The target is a SpoIIAA-like protein from Pontibacter, or possibly one domain of it: MLYLKTEHIIIEYFAAEELVKSKWLQYVPSAEYRNILYTFLLMQEKYKISKWLADCSDAKVVRPVDQKFTVEEWGPKFLSSLHLQFMAIINPTDMFGRISVNFIMSQVNLVEHPVEVCFFDKPEDATLWLAVQTPKSSYGKPEGSPISDVQ

The starting binder is a 92-residue minibinder: EEEEEEEELSEEELEEEQRDLRQLFKNYLRQNGVSDSEVQDEIIDEFVDSFISRRKHADEEDEDPEEVLEELVELVLRALNGGFPIRIRRRQ

This is the structural model for those sequences.
Amino acid sequence: MLYLKTEHIIIEYFAAEELVKSKWLQYVPSAEYRNILYTFLLMQEKYKISKWLADCSDAKVVRPVDQKFTVEEWGPKFLSSLHLQFMAIINPTDMFGRISVNFIMSQVNLVEHPVEVCFFDKPEDATLWLAVQTPKSSYGKPEGSPISDVQ
Amino acid sequence: EEEEEEEELSEEELEEEQRDLRQLFKNYLRQNGVSDSEVQDEIIDEFVDSFISRRKHADEEDEDPEEVLEELVELVLRALNGGFPIRIRRRQ
């Protein structure tokens, strides 16, 4: 299902797979970049998302001020999701895009992470890797027990 | 006449501007201990491409060209100092 399509990004959500695909299309000015990051947080509030494919192959530089925002303000909120477990990132071909993505992900993942992150050069490798992952039932079984008390 | 002034002498001046930009980038790197031999021409080309792309958005972001240049140089230095490979690896 197409969630959002702009000149800067395409975002798709696949409920049966608990998967978001995001594809960055070009350089994104700071205001729109931050709006996109907030959109990701809104999606995590509305949907169960255990898998994320971030296609950064056409991504460009992220300004240093926006990298700082991403690492310090956005990252902790994004990673606080109890559902997200697997993230595949397709590497940018642009050098400054690659520097940006590598720095952001190196800083965000250092604190604590139930999220397994893997980088790929080919989209098909990222897709296959996500397809074979089995999300753990993070909300699983504890809530199923209290209902039998009334009998 | 005004017609002459409006015609930018475009290709020669554009090429000279890019040559100056490449030299400026190399000078910044040298001032920070990065010799010309440590920076491949491919890296310089990507810097120029990124600078040109960013300049198209500078008005929207209240950035002048010097700020764009400084940000891109900062990222390269960060990658070199942080151990991030900046050479473009060829993957098949």
């Amino acid at each position: 299902m197409l969630y959002l399509k702009t000149e800067h990004i395409i975002i798709e959500y696949f409920a049966a797979e608990e998967l978001v695909k995001s594809k960055w299309l070009q350089y994104v000015p700071s205001a729109e970049y931050r709006n996109i990051l907030y959109t990701f947080l809104l999606m995590q509030e509305k949907y169960k998302i255990s898998k994320w494919l971030a296609d950064c192959s056409d991504a460009k530089v992220v300004r240093p001020v926006d990298q700082k925002f991403t690492v310090e303000e956005w990252g902790p909120k994004f990673l606080s999701s109890l559902h997200l477990q697997f993230m595949a990132i397709i590497n940018p071909t642009d050098m400054f895009g690659r520097i940006s993505v590598n720095f952001i992900m190196s800083q965000v993942n250092l604190v604590e992470h139930p999220v397994e992150v893997c980088f790929f050069d080919k989209p098909e490798d990222a897709t296959l890797w996500l397809a074979v992952q089995t999300p753990k039932s993070s909300y699983g079984k504890p809530e199923g027990s209290p209902i039998s008390d009334v009998q | 006449e005004e017609e002459e002034e409006e015609e930018e002498l475009s290709e020669e001046e554009l090429e000279e501007e890019q040559r100056d930009l490449r030299q400026l980038f190399k000078n910044y790197l040298r001032q920070n201990g990065v010799s010309d031999s440590e920076v491949q021409d491919e890296i310089i080309d990507e810097f120029v491409d990124s600078f040109i792309s960013r300049r198209k958005h500078a008005d929207e972001e209240d950035e002048d060209p010097e700020e764009v240049l400084e940000e891109l140089v900062e990222l390269v230095l960060r990658a070199l100092n942080g151990g991030f490979p900046i050479r473009i690896r060829r993957r098949q």

The binder faces the site mainly with its second and third helices. At one end, the target presents Tyr27, Pro29 and Ser30, followed by a stretch bearing Val61, Arg63 and Pro64. At the other, the target's Asp94 leads into a helix that displays the nonpolar Met95, Phe96, Ile99 and Phe103. All structures and binding effects described here come from computation, and none has been measured in a laboratory. Mutations are always in the binder, and each design is compared with the baseline, the best design up to that point.

The first design has isoleucine in place of Glu63, a loop residue that lies against the target's Arg63 and forms a salt bridge with it. The predicted verdict is that the mutation stabilizes binding, and it is carried into the baseline. Isoleucine still touches the arginine, while the binder's Glu67 takes up a salt bridge to it and Glu71 adds close contact. The binder's Glu61 also gains a hydrogen bond to the backbone of target Ser30. The original bridge is probably dispensable because neighboring acids can satisfy the same charge.

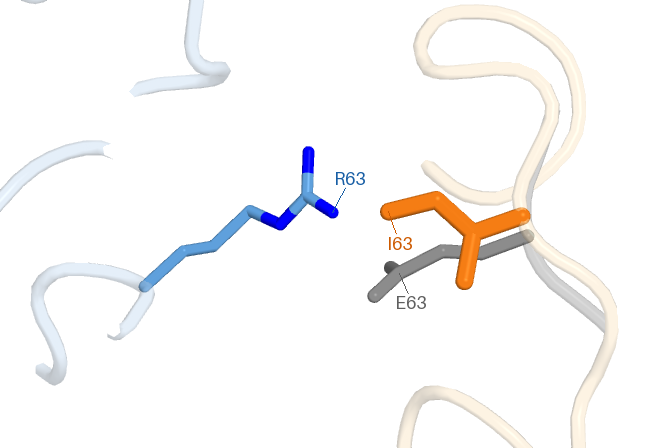
Isoleucine in place of Glu63 beside target Arg63, with the old side chain gray, the new one orange and target residues blue. The close-ups each come from a single predicted structure, whose polar contacts are dashed; only those that persist from model to model count as bonds in the text.

The next design has glutamate in place of Ser37, a loop residue with no lasting hold on the target. On this prediction, the mutation would make binding weaker. Glutamate makes no lasting contact either, so the interface offers no explanation.

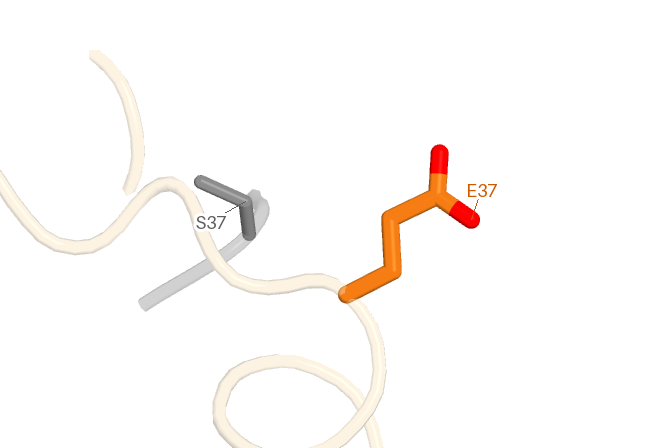
Glutamate in place of Ser37, with the old binder overlaid on the new pose and no target residue near enough to show.

Valine in place of Gly82 adds a side chain at another loop position without persistent target contact. It leaves the design a weaker binder in the model. Valine reaches target Phe103, and binder Leu72 picks up target Val61, but binder Phe84 loses Phe103. The branched side chain may crowd out the aromatic ring or restrict a loop that relies on glycine's flexibility.

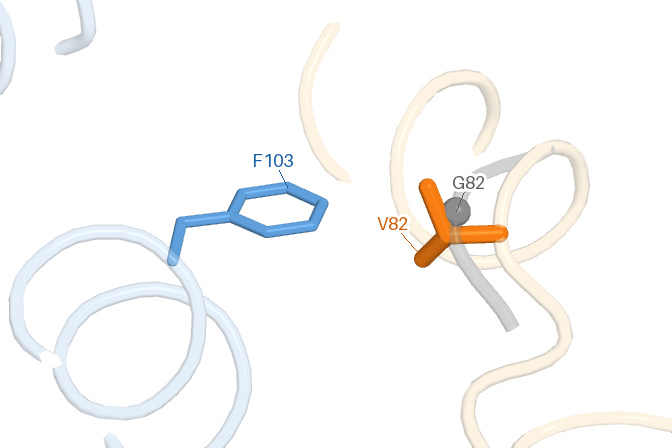
Valine in place of Gly82, near target Phe103.

Now consider glycine in place of Ala79, which meets target Ile99 from the third helix, together with arginine in place of Ile88, a loop residue off the interface. If we introduce both, we expect looser binding. Glycine only grazes Ile99, arginine finds no partner, and binder Phe84 shifts from target Phe103 to Ile99. Removing a methyl group could cost both packing and helix stability, although the arginine may share the blame.

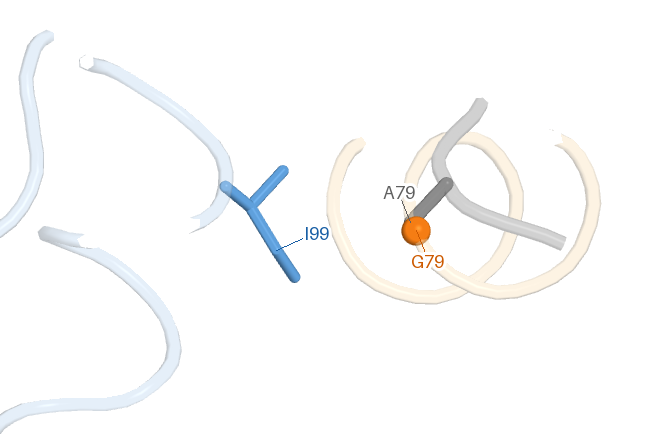
Glycine in place of Ala79, near target Ile99.

Another pair is leucine in place of Phe84 and glutamate in place of Ile86. In the baseline, these loop residues cover the target's helix: Phe84 touches Asn102, Phe103 and Ser106, and Ile86 touches Met95 and Ile99. When introduced into this binder, the pair is predicted to impair binding. Leucine retains only Asn102, and glutamate loses hold of the target. A smaller side chain and a charged one probably cover this largely nonpolar surface poorly, but their effects cannot be separated.

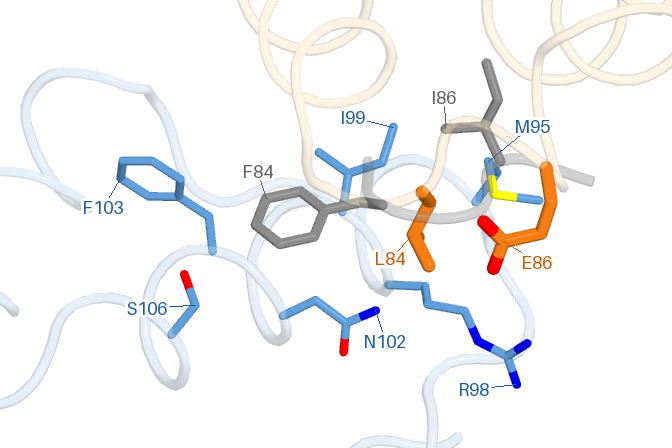
Leucine in place of Phe84 and glutamate in place of Ile86, near target Met95, Ile99, Asn102, Phe103 and Ser106.

In the second helix, the next design has phenylalanine in place of Arg54. The arginine hydrogen-bonds to target Tyr27 and rests against Tyr27, Val61 and Arg63, despite sharing the last one's positive charge. In terms of computed binding, the mutation makes the design inferior to the baseline. Phenylalanine touches the same residues but cannot supply the hydrogen bond, and binder Glu71 loses some contact with Arg63. These losses seem to outweigh any relief of charge repulsion.

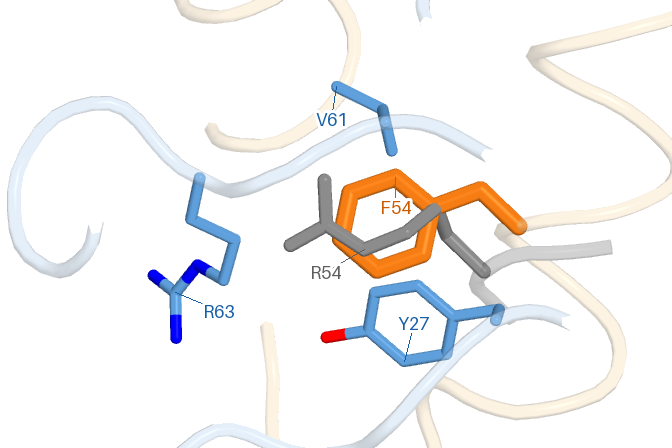
Phenylalanine in place of Arg54, among target Tyr27, Val61 and Arg63.

Glutamine in place of Glu71 removes a charge from the third helix while keeping nearly the same shape. The glutamate lies against target Arg63 and Pro64 and forms a salt bridge with the arginine. The predicted verdict is strongly destabilizing for binding. The binder no longer settles into a reliable position, so new contacts cannot be assigned. Such a large effect from so similar a side chain suggests that this salt bridge anchors the interface.

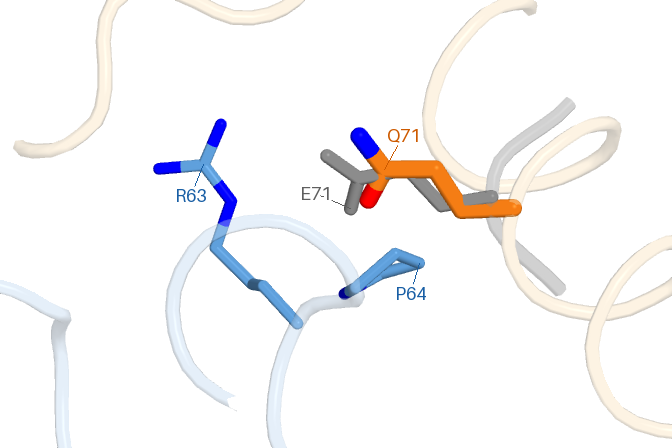
Glutamine in place of Glu71, with target Arg63 and Pro64.

The following design has tyrosine in place of Glu61. From the second helix, this glutamate touches target Tyr27 and Pro29 and hydrogen-bonds to Tyr27 and to both the side chain and backbone of Ser30. On this prediction, the mutation would make binding much weaker. Tyrosine keeps only the Pro29 contact. A bulky ring with a hydroxyl apparently cannot reproduce the hydrogen bonds of a compact carboxylate.

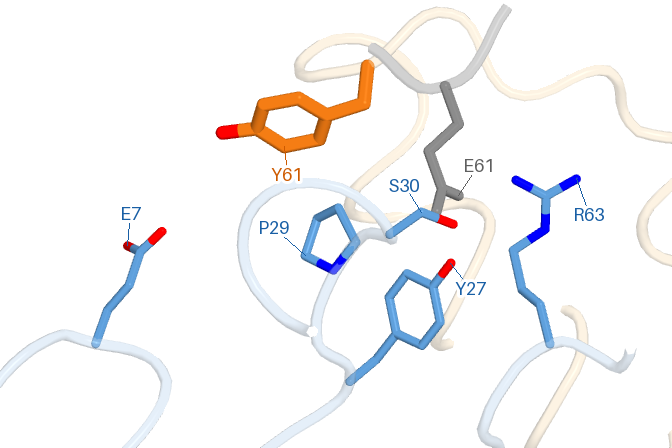
Tyrosine in place of Glu61, near target Tyr27, Pro29 and Ser30.

Next come leucine in place of Phe25, in the first helix and off the interface, and glutamate in place of His57, which rests against target Tyr27 and Pro29 from the second helix. Together they leave an about equally good binder in the model, and the baseline is retained. Glutamate keeps Tyr27 but gives up Pro29, while leucine makes no lasting contact. The lost contact may matter little here, or the mutations may offset each other.

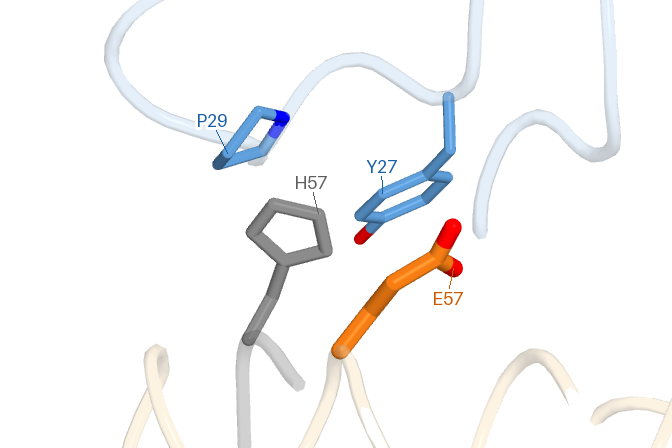
Glutamate in place of His57, beside target Tyr27 and Pro29.

Another design combines aspartate in place of Glu46 with serine in place of Glu71. Glu46, in the second helix, touches target Met95 and sits near the like-charged Asp94; Glu71 meets target Pro64 and pairs with Arg63. If we introduce both mutations, we expect far looser binding. Again, no dependable bound arrangement emerges. The earlier glutamine variant makes the lost charge at position 71 the likely cause, and the aspartate cannot be judged from this pair.

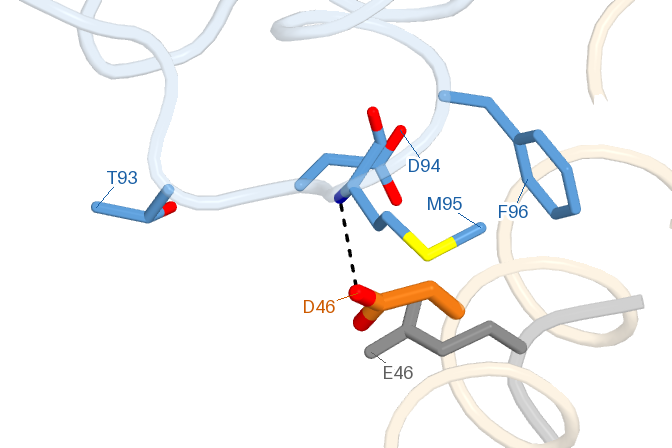
Aspartate in place of Glu46, near target Asp94, Met95 and Phe96.

Serine in place of Val76 puts a small polar group where the third helix meets target Phe96. When introduced into this binder, it is predicted to impair binding. Serine merely brushes Met95 and Phe96, and binder Ile86 loses target Met95 and Ile99. Valine's nonpolar bulk probably both covers the aromatic ring and supports the neighboring loop.

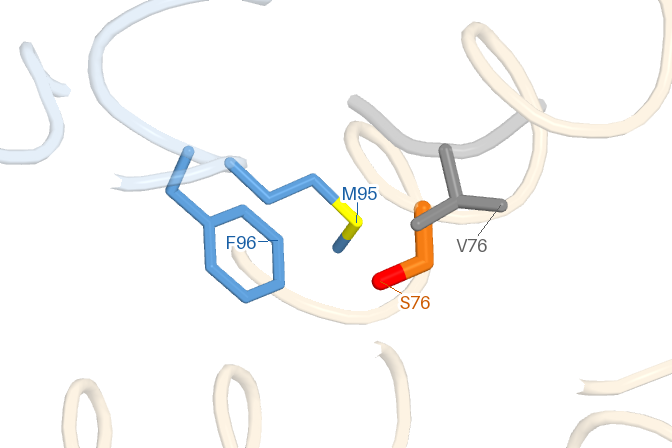
Serine in place of Val76, near target Met95 and Phe96.

Tryptophan in place of Glu61 returns to the residue that touches target Pro29 and hydrogen-bonds to Tyr27 and Ser30. In terms of computed binding, this design is far inferior to the baseline. Tryptophan keeps no persistent contact with the target. As with tyrosine, the likely lesson is that aromatic surface cannot replace well-placed hydrogen-bond acceptors here.

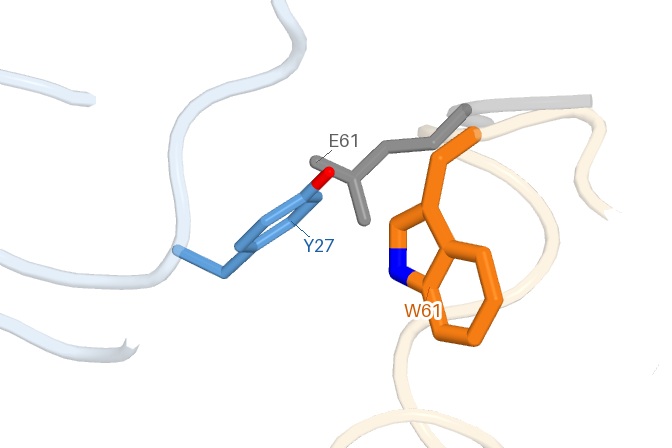
Tryptophan in place of Glu61 near target Tyr27, with the old binder overlaid on the new pose.

One residue earlier in the helix, isoleucine in place of Glu60 alters a side chain that only skims target Pro29. The predicted verdict is destabilizing for binding. Isoleucine makes the same marginal contact, so the contacts do not account for the decline.

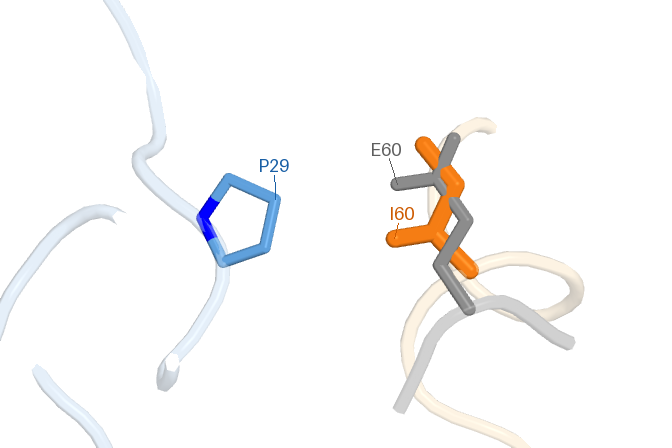
Isoleucine in place of Glu60, near target Pro29.

The next design pairs aspartate in place of Glu46, which touches target Met95 near Asp94, with leucine in place of Ala58, a second-helix residue with no lasting target contact. On this prediction, the pair would make binding stronger, and both mutations join Ile63 in the baseline. Aspartate nestles against target Asp94, Met95 and Phe96 and hydrogen-bonds to the Met95 backbone, although the like charge remains nearby. Leucine stays off the interface. Elsewhere, binder Glu60 and Leu72 gain target Pro29 and Val61, respectively, while binder Ile63 and Glu67 release target Arg63. The shorter acid may fit the start of the target's helix more closely, and leucine may brace the binder internally, but neither can be credited alone.

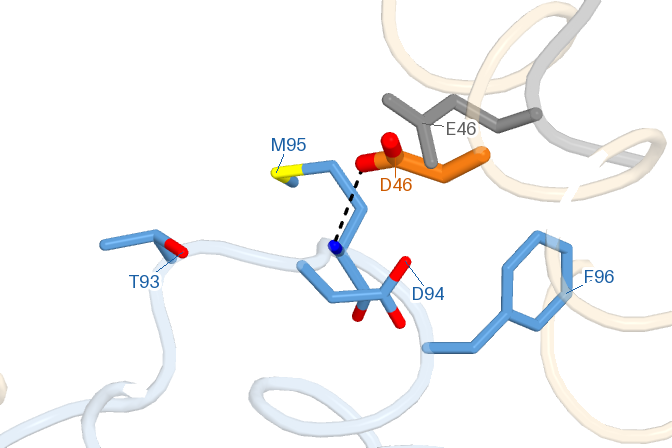
Aspartate in place of Glu46, beside target Thr93, Asp94, Met95 and Phe96.

On this baseline, leucine in place of Phe25 is combined with methionine in place of Leu75. Phe25 now just reaches target Phe96, while Leu75, in the third helix, sits among target Pro64, Phe96 and Ile99. The mutations leave a weaker binder in the model. Leu25 is out of contact, and methionine keeps its predecessor's partners and adds target Val61. However, binder Leu72 loses Val61, Glu74 loses Pro64, and Glu61 loses a hydrogen bond to Ser30. The longer, more flexible methionine may disturb its neighbors, though Leu25 could also contribute.

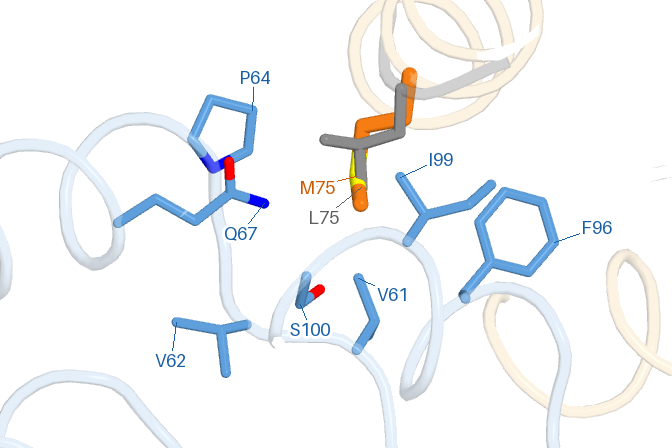
Methionine in place of Leu75, among target Val61, Pro64, Phe96 and Ile99.

Methionine in place of Leu75 is also paired with glutamate in place of His57. The leucine contacts target Pro64, Phe96 and Ile99, and the histidine contacts target Tyr27 and Pro29. If we introduce both, we expect much looser binding. Glutamate again keeps only Tyr27, and methionine gains Val61 and Ser100 but loses Pro64. Binder Asp46 also slips from target Asp94 and Phe96. Both methionine designs fare poorly, which casts suspicion on that residue, but the larger loss here may reflect disturbing two parts of the interface at once.

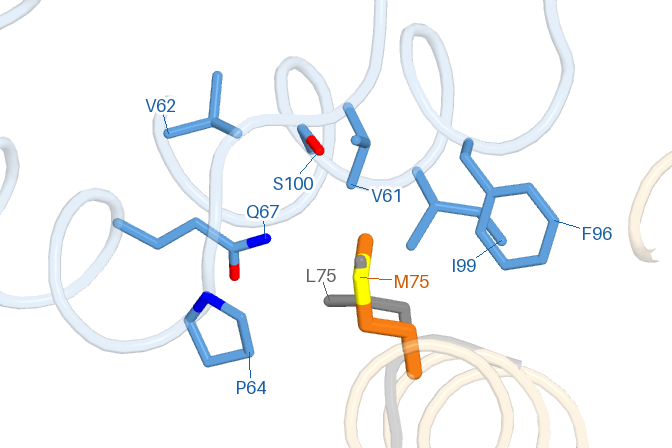
Methionine in place of Leu75, with target Val61, Pro64, Phe96, Ile99 and Ser100.

The best design overall has aspartate in place of Glu46, leucine in place of Ala58 and isoleucine in place of Glu63. It is predicted to bind far better than the starting binder, with a confidently modelled interface.

Its sequence is: EEEEEEEELSEEELEEEQRDLRQLFKNYLRQNGVSDSEVQDEIIDDFVDSFISRRKHLDEEDIDPEEVLEELVELVLRALNGGFPIRIRRRQ

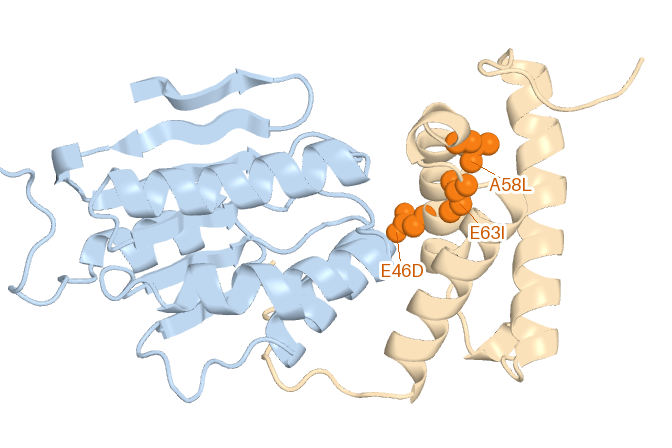
The whole final complex, with the target pale blue, the binder pale orange and the side chains that differ from the start as orange spheres.

For this target, the predictions favor polar anchors beside a closely fitted nonpolar patch. The binder's clearest needs are glutamate at 71, paired with target Arg63, and glutamate at 61, hydrogen-bonded to target Tyr27 and Ser30. Arginine at 54 adds another hydrogen bond to Tyr27. Against the target's Met95, Phe96, Ile99 and Phe103, the favored surface keeps binder Leu75, Val76, Ala79 and Phe84, with Gly82 and Ile86 retained in the loop. Isoleucine is preferred to glutamate at binder position 63, and Asp46 is favored in combination with Leu58. The predictions argue against neutralizing position 71, placing aromatic rings at 54 or 61, and putting smaller or polar side chains against the nonpolar patch. They also counsel caution with extra reach, as in Val82 or Met75, because a new contact can come at a neighbor's expense.